The target was GMP synthase (glutamine-hydrolyzing) from Pseudomonadota.

Target sequence: MDQIRKVLIVLHQEHSTPGRVGQLLHQSGFELDIRKPRFGDPLPKNMSEHEGVIIFGGPMSANDNDAYVREEIDWLARPLKEGKPILGLCLGGQMLTRHLGSRVYQLDNGAIEAGYYPITPLAAAHEITAEASTPFPDHVYQWHSEGFDLPNGATQLAEGSTFPVQAYRYGTNAYALQFHPEVTYETIDGWVTRGTERLKAPGARPASEHLAGWHRHDSAVETWIKAFLPEWIGSPA

Starting binder sequence: SPDTSGLTPEEAGLYLLIPYLAILVEKLQQKEPISEFERAFIEAYLRVSEEAIKNIPEEFSRAKIPLESFRKKFEELLQ

Co-folded model of the target and the binder:
Amino acid sequence: MDQIRKVLIVLHQEHSTPGRVGQLLHQSGFELDIRKPRFGDPLPKNMSEHEGVIIFGGPMSANDNDAYVREEIDWLARPLKEGKPILGLCLGGQMLTRHLGSRVYQLDNGAIEAGYYPITPLAAAHEITAEASTPFPDHVYQWHSEGFDLPNGATQLAEGSTFPVQAYRYGTNAYALQFHPEVTYETIDGWVTRGTERLKAPGARPASEHLAGWHRHDSAVETWIKAFLPEWIGSPA
Amino acid sequence: SPDTSGLTPEEAGLYLLIPYLAILVEKLQQKEPISEFERAFIEAYLRVSEEAIKNIPEEFSRAKIPLESFRKKFEELLQ
Repeated sequence: MDQIRKVLIVLHQEHSTPGRVGQLLHQSGFELDIRKPRFGDPLPKNMSEHEGVIIFGGPMSANDNDAYVREEIDWLARPLKEGKPILGLCLGGQMLTRHLGSRVYQLDNGAIEAGYYPITPLAAAHEITAEASTPFPDHVYQWHSEGFDLPNGATQLAEGSTFPVQAYRYGTNAYALQFHPEVTYETIDGWVTRGTERLKAPGARPASEHLAGWHRHDSAVETWIKAFLPEWIGSPA
Repeated sequence: SPDTSGLTPEEAGLYLLIPYLAILVEKLQQKEPISEFERAFIEAYLRVSEEAIKNIPEEFSRAKIPLESFRKKFEELLQ
């Protein structure tokens, strides 16, 4: 049976999209299989029809008791066992961290990251896109209230000051990124417009810094994600 | 900071104003009062930026995105 080259996309809000990452994968020739388990979509029993999975962010916590949260976390055993590429963004990275047995946490003082923040890429991060000569980004867009500890057996890719673990790789092809390489200017504009109460939290940047920060920093993030995706999942035939 | 050495003075001015325009957008979205100077600045921006944005060279074309967004926001939030 001929297989269409598919990437499984897990989203957590009714109207959310996979953003720039979805667009890049589609332009590369992948079909996107979008599932929203929060709203009743089943996850596949195995990854035989998919080249990999991306789990996106959402407003819930990986520590929540909701059945779909627990199901998504437990389900990660499938792509891990089958050796299929995994990319967890924000909540998705936190779900992978919980699956691997490590902590997802809030800071005691309630500080969050919302806006553009410096991170420090580590030696392993440079190796991911070395053939494309594309540096791992050192300023990234954040919108999160929880961080994650480095799982046993994972290689840390980036560190930060407020939340020390900013990215890791587990095995050869499973990645967790705390930041959001998928956001566009329109996404950021929408988030700051709707998220004014969130921006009052300690650590959050004012809306104007989100908007100006895109102009200053997004090009480097876009260049990196364009180089990263083919390294992570390959190209369709 | 970004290299602006290929831009006309008008184009360079728009590029360097992005942080200030973002602050004005924020003030309007939060319904904060704006001064007569700030209102006049926004009105001047709306008058001159449409053509100036069209003339931004390709190598600086990413600046068009926030600048167009600011135009739309000001038009919506003032009237």

All structures and outcomes below were computed; the verdicts on binding reflect predicted interface quality, and no experiment stands behind them.

### P66E + F70L

Both mutations lay on the binder's third helix. Pro66 had rested against the target's Tyr185 and Trp214, while Phe70 made only marginal contact with target Tyr185 and Leu211. It was P66E + F70L whose predicted consequences for binding were examined first: binding worsened by a wide margin, and the parent stayed as it was. The model placed neither new side chain reliably, so no new contacts could be read. A charged glutamate probably suited the two target aromatics poorly; the share owed to F70L was unresolved.

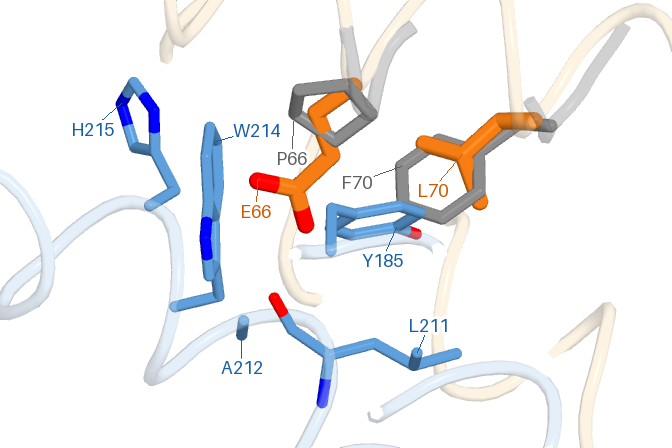
P66E + F70L laid onto the earlier design's pose, with the old side chains in gray, the new ones in orange and target residues Tyr185, Leu211, Ala212, Trp214 and His215 in blue. These views use one predicted model apiece and draw its polar contacts as dashes; the description keeps to bonds found in a majority of the models.

### A22D + F70L

Consider next A22D, on the binder's first helix, again paired with F70L. Ala22 had sat against target Ser208; Phe70 grazed target Tyr185 and Leu211. The pair was predicted to hurt binding to the target severely, and the parent was kept. The variant's interface was too uncertain for new contacts to be assigned. A plausible reason is that aspartate brought both charge and bulk to a spot where a small, neutral side chain had fitted, although F70L may have contributed.

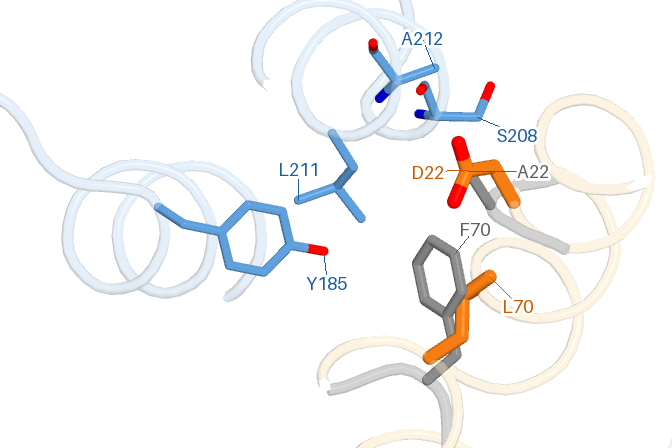
A22D + F70L laid onto the earlier design's pose, near target residues Tyr185, Ser208, Leu211 and Ala212.

### E26F

Glu26, on the binder's first helix, had touched target Pro206, Ala207 and Ser208, and its side chain hydrogen-bonded to both the side chain and the backbone of Ser208. E26F replaced it with an aromatic ring. Relative to the parent, the mutation seemed to disfavor complex formation strongly, by prediction, and was not carried forward. Phe26 was modelled against target Val192, Ala207, Ser208 and Leu211. Elsewhere, binder Ile23 lost its contact with Ser208, and binder Lys73 its hydrogen bond to target Thr193. The new hydrophobic contacts probably did not repay the lost hydrogen bonds to Ser208, which phenylalanine's side chain cannot make.

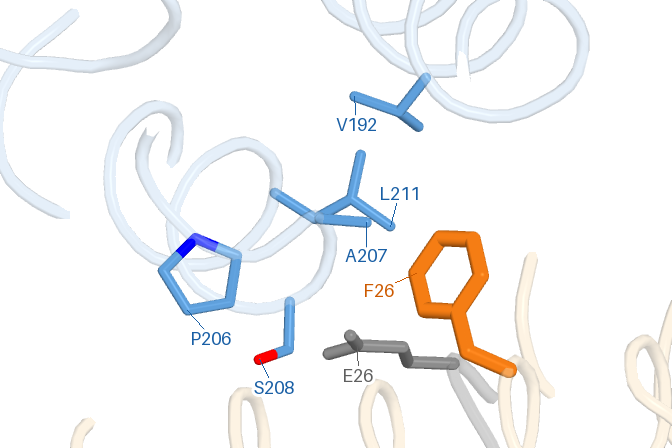
E26F, with target residues Val192, Pro206, Ala207, Ser208 and Leu211.

### A63Q + S69H

Two small residues of the third helix were enlarged together. Ala63 had only skimmed target His215, whereas Ser69 lay against target Tyr185. It was A63Q + S69H whose consequences were predicted here: binding worsened greatly, leaving the parent in place. Neither replacement could be positioned with confidence. The added size of glutamine and histidine may have been hard to accommodate, but the two effects could not be separated.

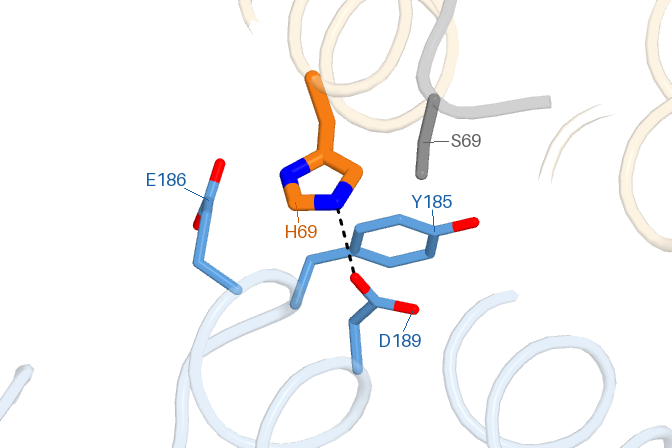
S69H, with target residues Tyr185, Glu186 and Asp189.

### E26R

Consider position 26 again, now with its charge reversed. In the parent, Glu26 contacted target Pro206, Ala207 and Ser208 and hydrogen-bonded to the side chain and backbone of Ser208. E26R was predicted to hurt binding to the target badly, and the parent remained unchanged. No dependable contacts emerged for Arg26. Its long, positively charged side chain was probably a poor stand-in for the glutamate carboxylate that had engaged Ser208.

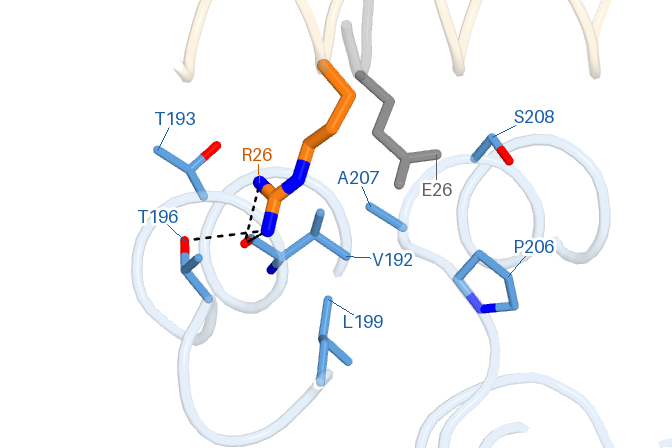
E26R, with target residues Val192, Thr193, Thr196, Leu199, Pro206, Ala207 and Ser208.

### I18N

Ile18, on the binder's first helix, had covered part of target His215 with its hydrophobic side chain. I18N put a polar amide there. Relative to the parent, this mutation seemed, in the model, to disfavor complex formation by a large margin, so isoleucine was retained. The contacts of Asn18 could not be determined. The likely cost was the loss of hydrophobic surface facing His215.

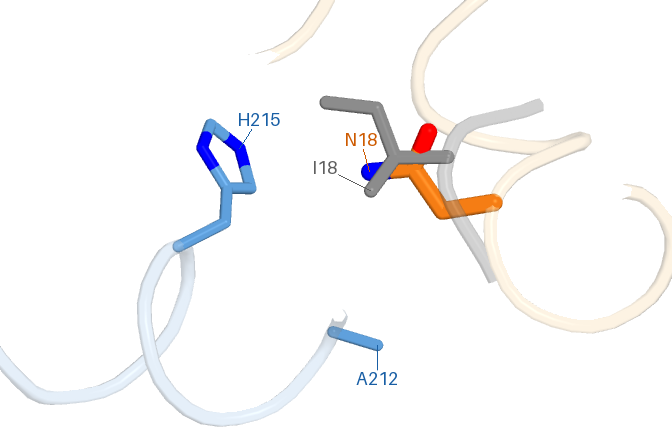
I18N laid onto the earlier design's pose, near target residues Ala212 and His215.

### E26K

Lysine was then placed at position 26, where Glu26 had met target Pro206, Ala207 and Ser208 and formed its two kinds of hydrogen bond with Ser208. It was E26K whose predicted effect was in question: binding worsened markedly, and glutamate stayed in the parent. Lys26 had no trustworthy placement. As with arginine, a positive charge probably could not replace the role of the carboxylate.

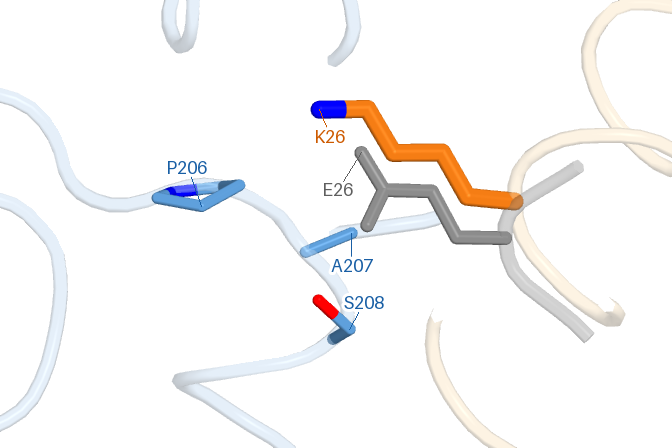
E26K laid onto the earlier design's pose, near target residues Pro206, Ala207 and Ser208.

### E26D + R62A

Consider a pair spanning two helices. E26D kept the negative charge but shortened the side chain that had hydrogen-bonded to target Ser208. R62A removed a third-helix arginine that had contacted target Trp214 and Ser219 and formed salt bridges with target Asp218 and Glu222, despite the nearby like charge of target Arg20. Together they were predicted to hurt binding to the target greatly, and neither was kept. New contacts could not be assigned. Losing Arg62's charge probably mattered, since alanine cannot form salt bridges, but the variant did not isolate it from the shortening at position 26.

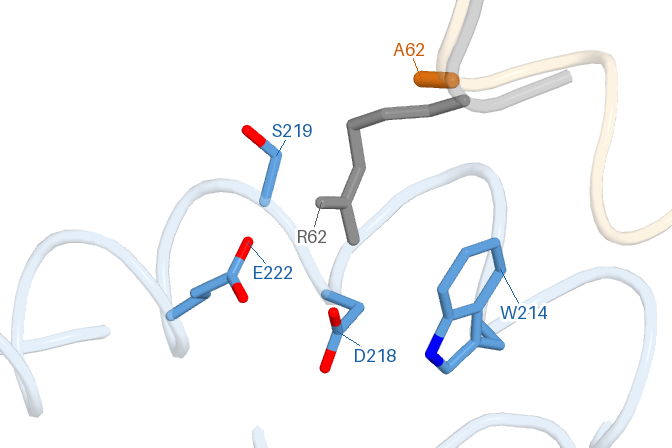
R62A laid onto the earlier design's pose, near target residues Trp214, Asp218, Ser219 and Glu222.

### I18A + K73S

This variant trimmed Ile18, which had lain against target His215, and replaced Lys73, a third-helix residue with a salt bridge to target Asp189 and a hydrogen bond to target Thr193. Relative to the parent, I18A + K73S seemed to disfavor complex formation strongly, again by prediction, and the parent was unaltered. Neither new residue was placed convincingly. Alanine offers less hydrophobic surface than isoleucine, and serine has no charge with which to pair with Asp189; either loss, or both, could account for the result.

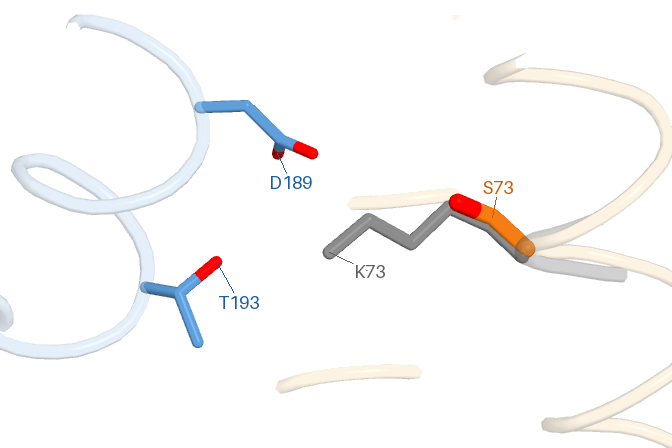
K73S laid onto the earlier design's pose, near target residues Asp189 and Thr193.

### P66N

Pro66 was revisited on its own. It had rested against target Tyr185 and Trp214, and P66N substituted a polar side chain. It was this single mutation whose computed consequences were reported: binding worsened by a large margin, so proline stayed. Asn66 yielded no reliable contacts. A polar amide was probably ill suited to a position bordered by two aromatic target residues.

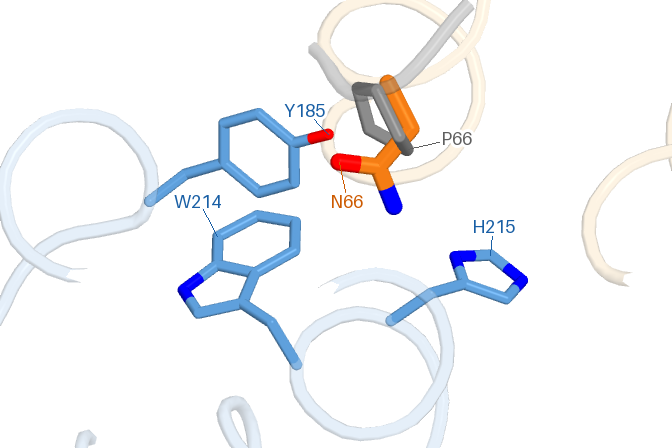
P66N laid onto the earlier design's pose, near target residues Tyr185, Trp214 and His215.

### I65M + S69D

Consider two further mutations on the third helix. Ile65 had contacted target Tyr185 and Trp214, and Ser69 had also lain against Tyr185. I65M + S69D was predicted to hurt binding to the target severely; the parent kept both original residues. The interface was not modelled confidently enough to show what Met65 or Asp69 touched. Methionine preserved hydrophobic character, so the charge introduced by aspartate is the more obvious suspect, though the pair left this unproven.

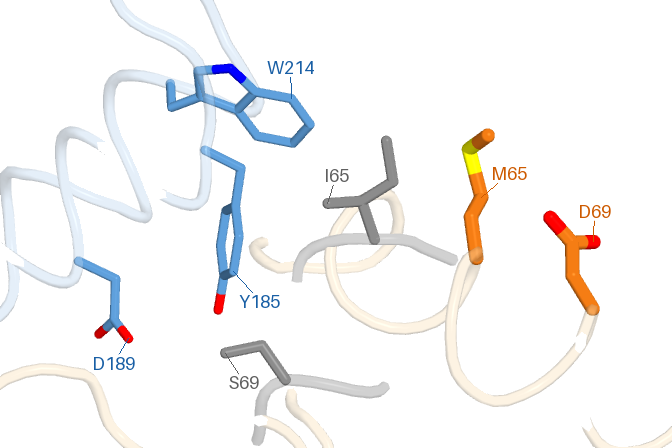
I65M + S69D, with target residues Tyr185, Asp189 and Trp214.

### A22E + A63N

Here two alanines gave way to larger, polar residues. Ala22 had contacted target Ser208, and Ala63 had made slight contact with target His215. Relative to the parent, A22E + A63N seemed to disfavor complex formation by a large predicted margin, and both alanines were retained. Neither Glu22 nor Asn63 had a dependable position. Glutamate's size and charge may have disturbed the close contact at Ser208, but the contribution of A63N remained open.

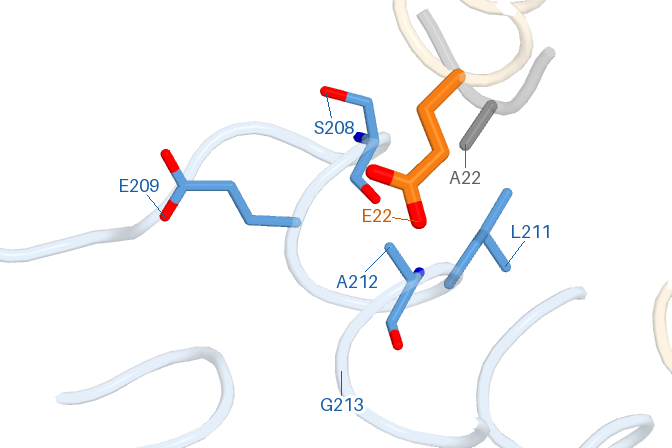
A22E laid onto the earlier design's pose, near target residues Ser208, Glu209, Leu211, Ala212 and Gly213.

### P66F

A large aromatic residue was now tried in place of Pro66, which had touched target Tyr185 and Trp214. It was P66F whose consequences for binding were predicted: binding worsened greatly, and the parent again kept proline. No contacts could be credited to Phe66. Since phenylalanine is hydrophobic, polarity cannot be the explanation; its bulk was probably too great for the space available.

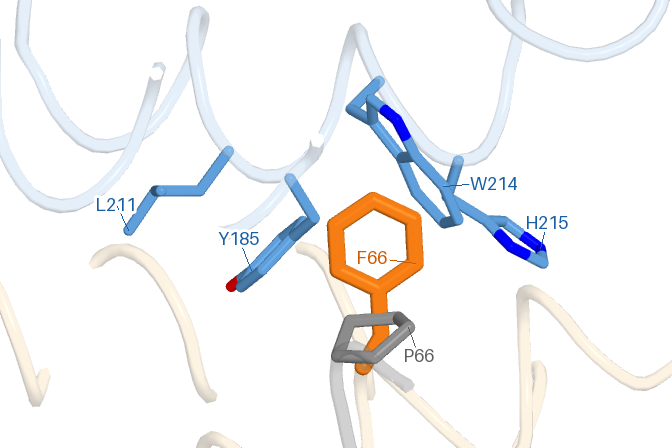
P66F laid onto the earlier design's pose, near target residues Tyr185, Leu211, Trp214 and His215.

### E26W + K73H

Consider the exchange of two charged residues for aromatic ones. Glu26 had hydrogen-bonded to target Ser208 and touched Pro206 and Ala207 beside it; Lys73 had formed a salt bridge with target Asp189 and a hydrogen bond with target Thr193. E26W + K73H was predicted to hurt binding to the target badly, and neither mutation was adopted. The new contacts were indeterminate. Tryptophan lacks glutamate's carboxylate, and histidine usually carries less positive charge than lysine, so both changes may have cost polar interactions.

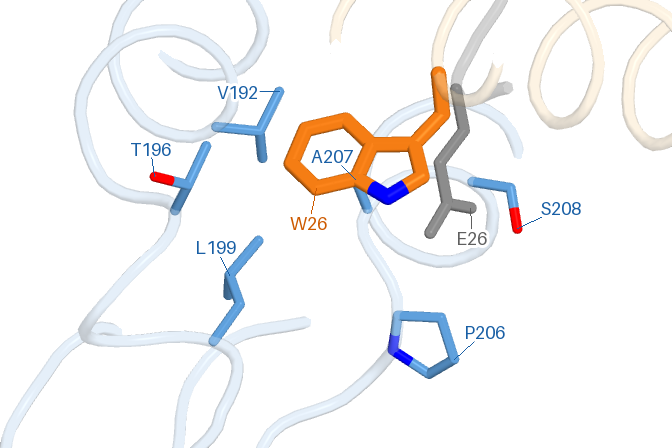
E26W, with target residues Val192, Thr196, Leu199, Pro206, Ala207 and Ser208.

### P66V

P66V put a compact, branched hydrophobic residue where Pro66 had contacted target Tyr185 and Trp214. Relative to the parent, it seemed to favor complex formation with the target: predicted binding was plainly better, and Val66 became part of the new parent. Val66 kept both aromatic contacts. Binder Arg62 gained contacts with target His215 and Asp218, and binder Ser69 a hydrogen bond to Tyr185, while Ile23 lost its contact with Ser208 and Lys73 its hydrogen bond to Thr193. Valine probably suited the site by being hydrophobic without being bulky.

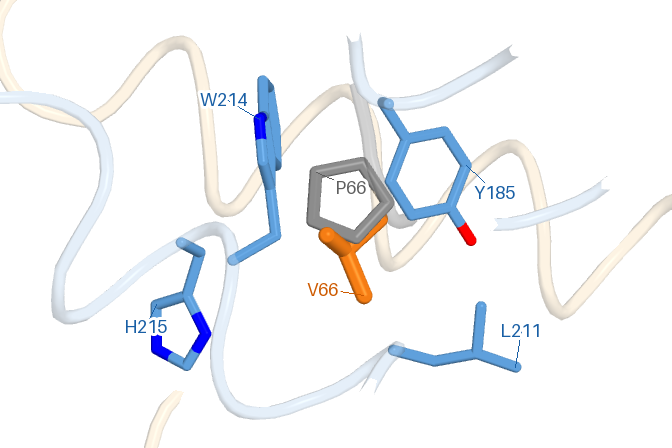
P66V, with target residues Tyr185, Leu211, Trp214 and His215.

### P19S + E75K

With Val66 in place, Pro19 on the first helix made only slight contact with target Ala212, and Glu75 on the third had no steady contact with the target. It was P19S + E75K whose predicted consequences came next: binding improved plainly, and both mutations joined the parent. Ser19 still only brushed Ala212, and Lys75 remained without a steady contact. The gains lay elsewhere: the backbone of binder Ser5 hydrogen-bonded to target Arg216, Leu7 contacted Arg216, and Tyr15 reached Ala212. The contacts did not show how the mutations produced these gains, nor which one mattered.

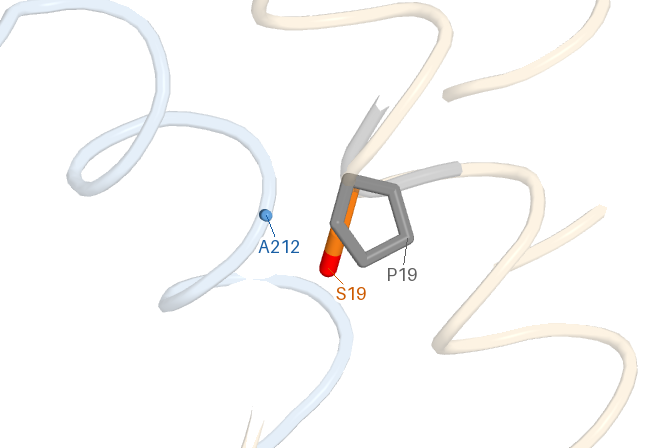
P19S, with target residue Ala212.

### A63N + I65W

Consider, finally, A63N + I65W. Ala63 had scarcely met target His215, while Ile65 lay against target Tyr185 and Trp214. The pair was predicted to hurt binding to the target greatly, and the parent was left intact. Asn63 still made only slight contact with His215. Trp65 touched Tyr185, Trp214 and also target Glu186; binder Leu14 gained a contact with His215, and Gln29 a hydrogen bond to Thr193. Against this, Tyr15 lost His215, Val66 lost Tyr185, and Ser69 lost its hydrogen bond to Tyr185. The bulk of tryptophan probably displaced neighboring contacts, although A63N was not tested apart from it.

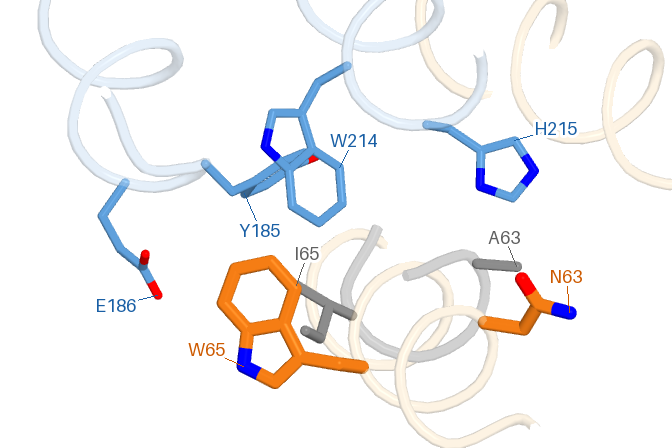
A63N + I65W, with target residues Tyr185, Glu186, Trp214 and His215.

### The final design

The best design overall was the parent carrying P19S, P66V and E75K. Its interface was modelled with confidence, and its predicted binding was far better than that of the starting design.

Final binder sequence: SPDTSGLTPEEAGLYLLISYLAILVEKLQQKEPISEFERAFIEAYLRVSEEAIKNIPEEFSRAKIVLESFRKKFKELLQ

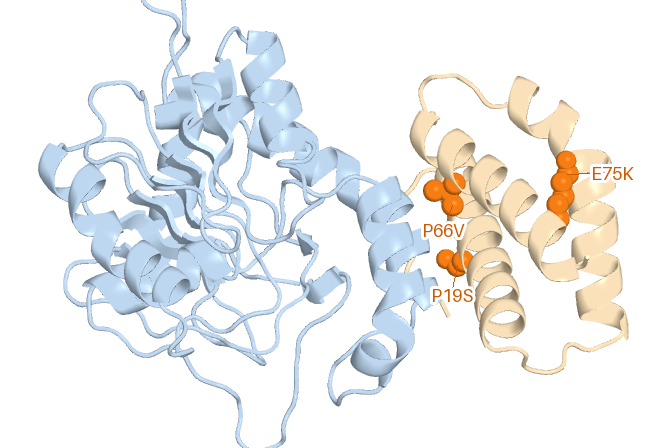
The whole final complex, with the target in pale blue, the binder in pale orange and the side chains that differ from the start as orange spheres.

### What the target asked of a binder

The predictions favored a first helix with glutamate at position 26, hydrogen-bonded to target Ser208. Phenylalanine, arginine and lysine each failed there alone in the model, as did aspartate and tryptophan in pairs. They also favored isoleucine at 18, facing target Ala212 and His215, over asparagine and, less certainly, alanine. Small Ala22 appeared preferable to acidic residues beside Ser208, though these were tested only in company.

On the third helix, the predictions favored compact hydrophobic residues against target Tyr185 and Trp214: valine at 66, rather than asparagine or phenylalanine, and isoleucine at 65, where the evidence against methionine and tryptophan came from pairs. Small Ser69 was preferable to histidine or aspartate, with the same reservation. Positive charges at Arg62 and Lys73 matched target Asp218, Glu222 and Asp189, but their removal was never tested alone. The value of P19S and E75K was likewise established only jointly. Overall, the predictions advised against charge or excess bulk beside the target's aromatics, and against giving up the glutamate that engaged Ser208.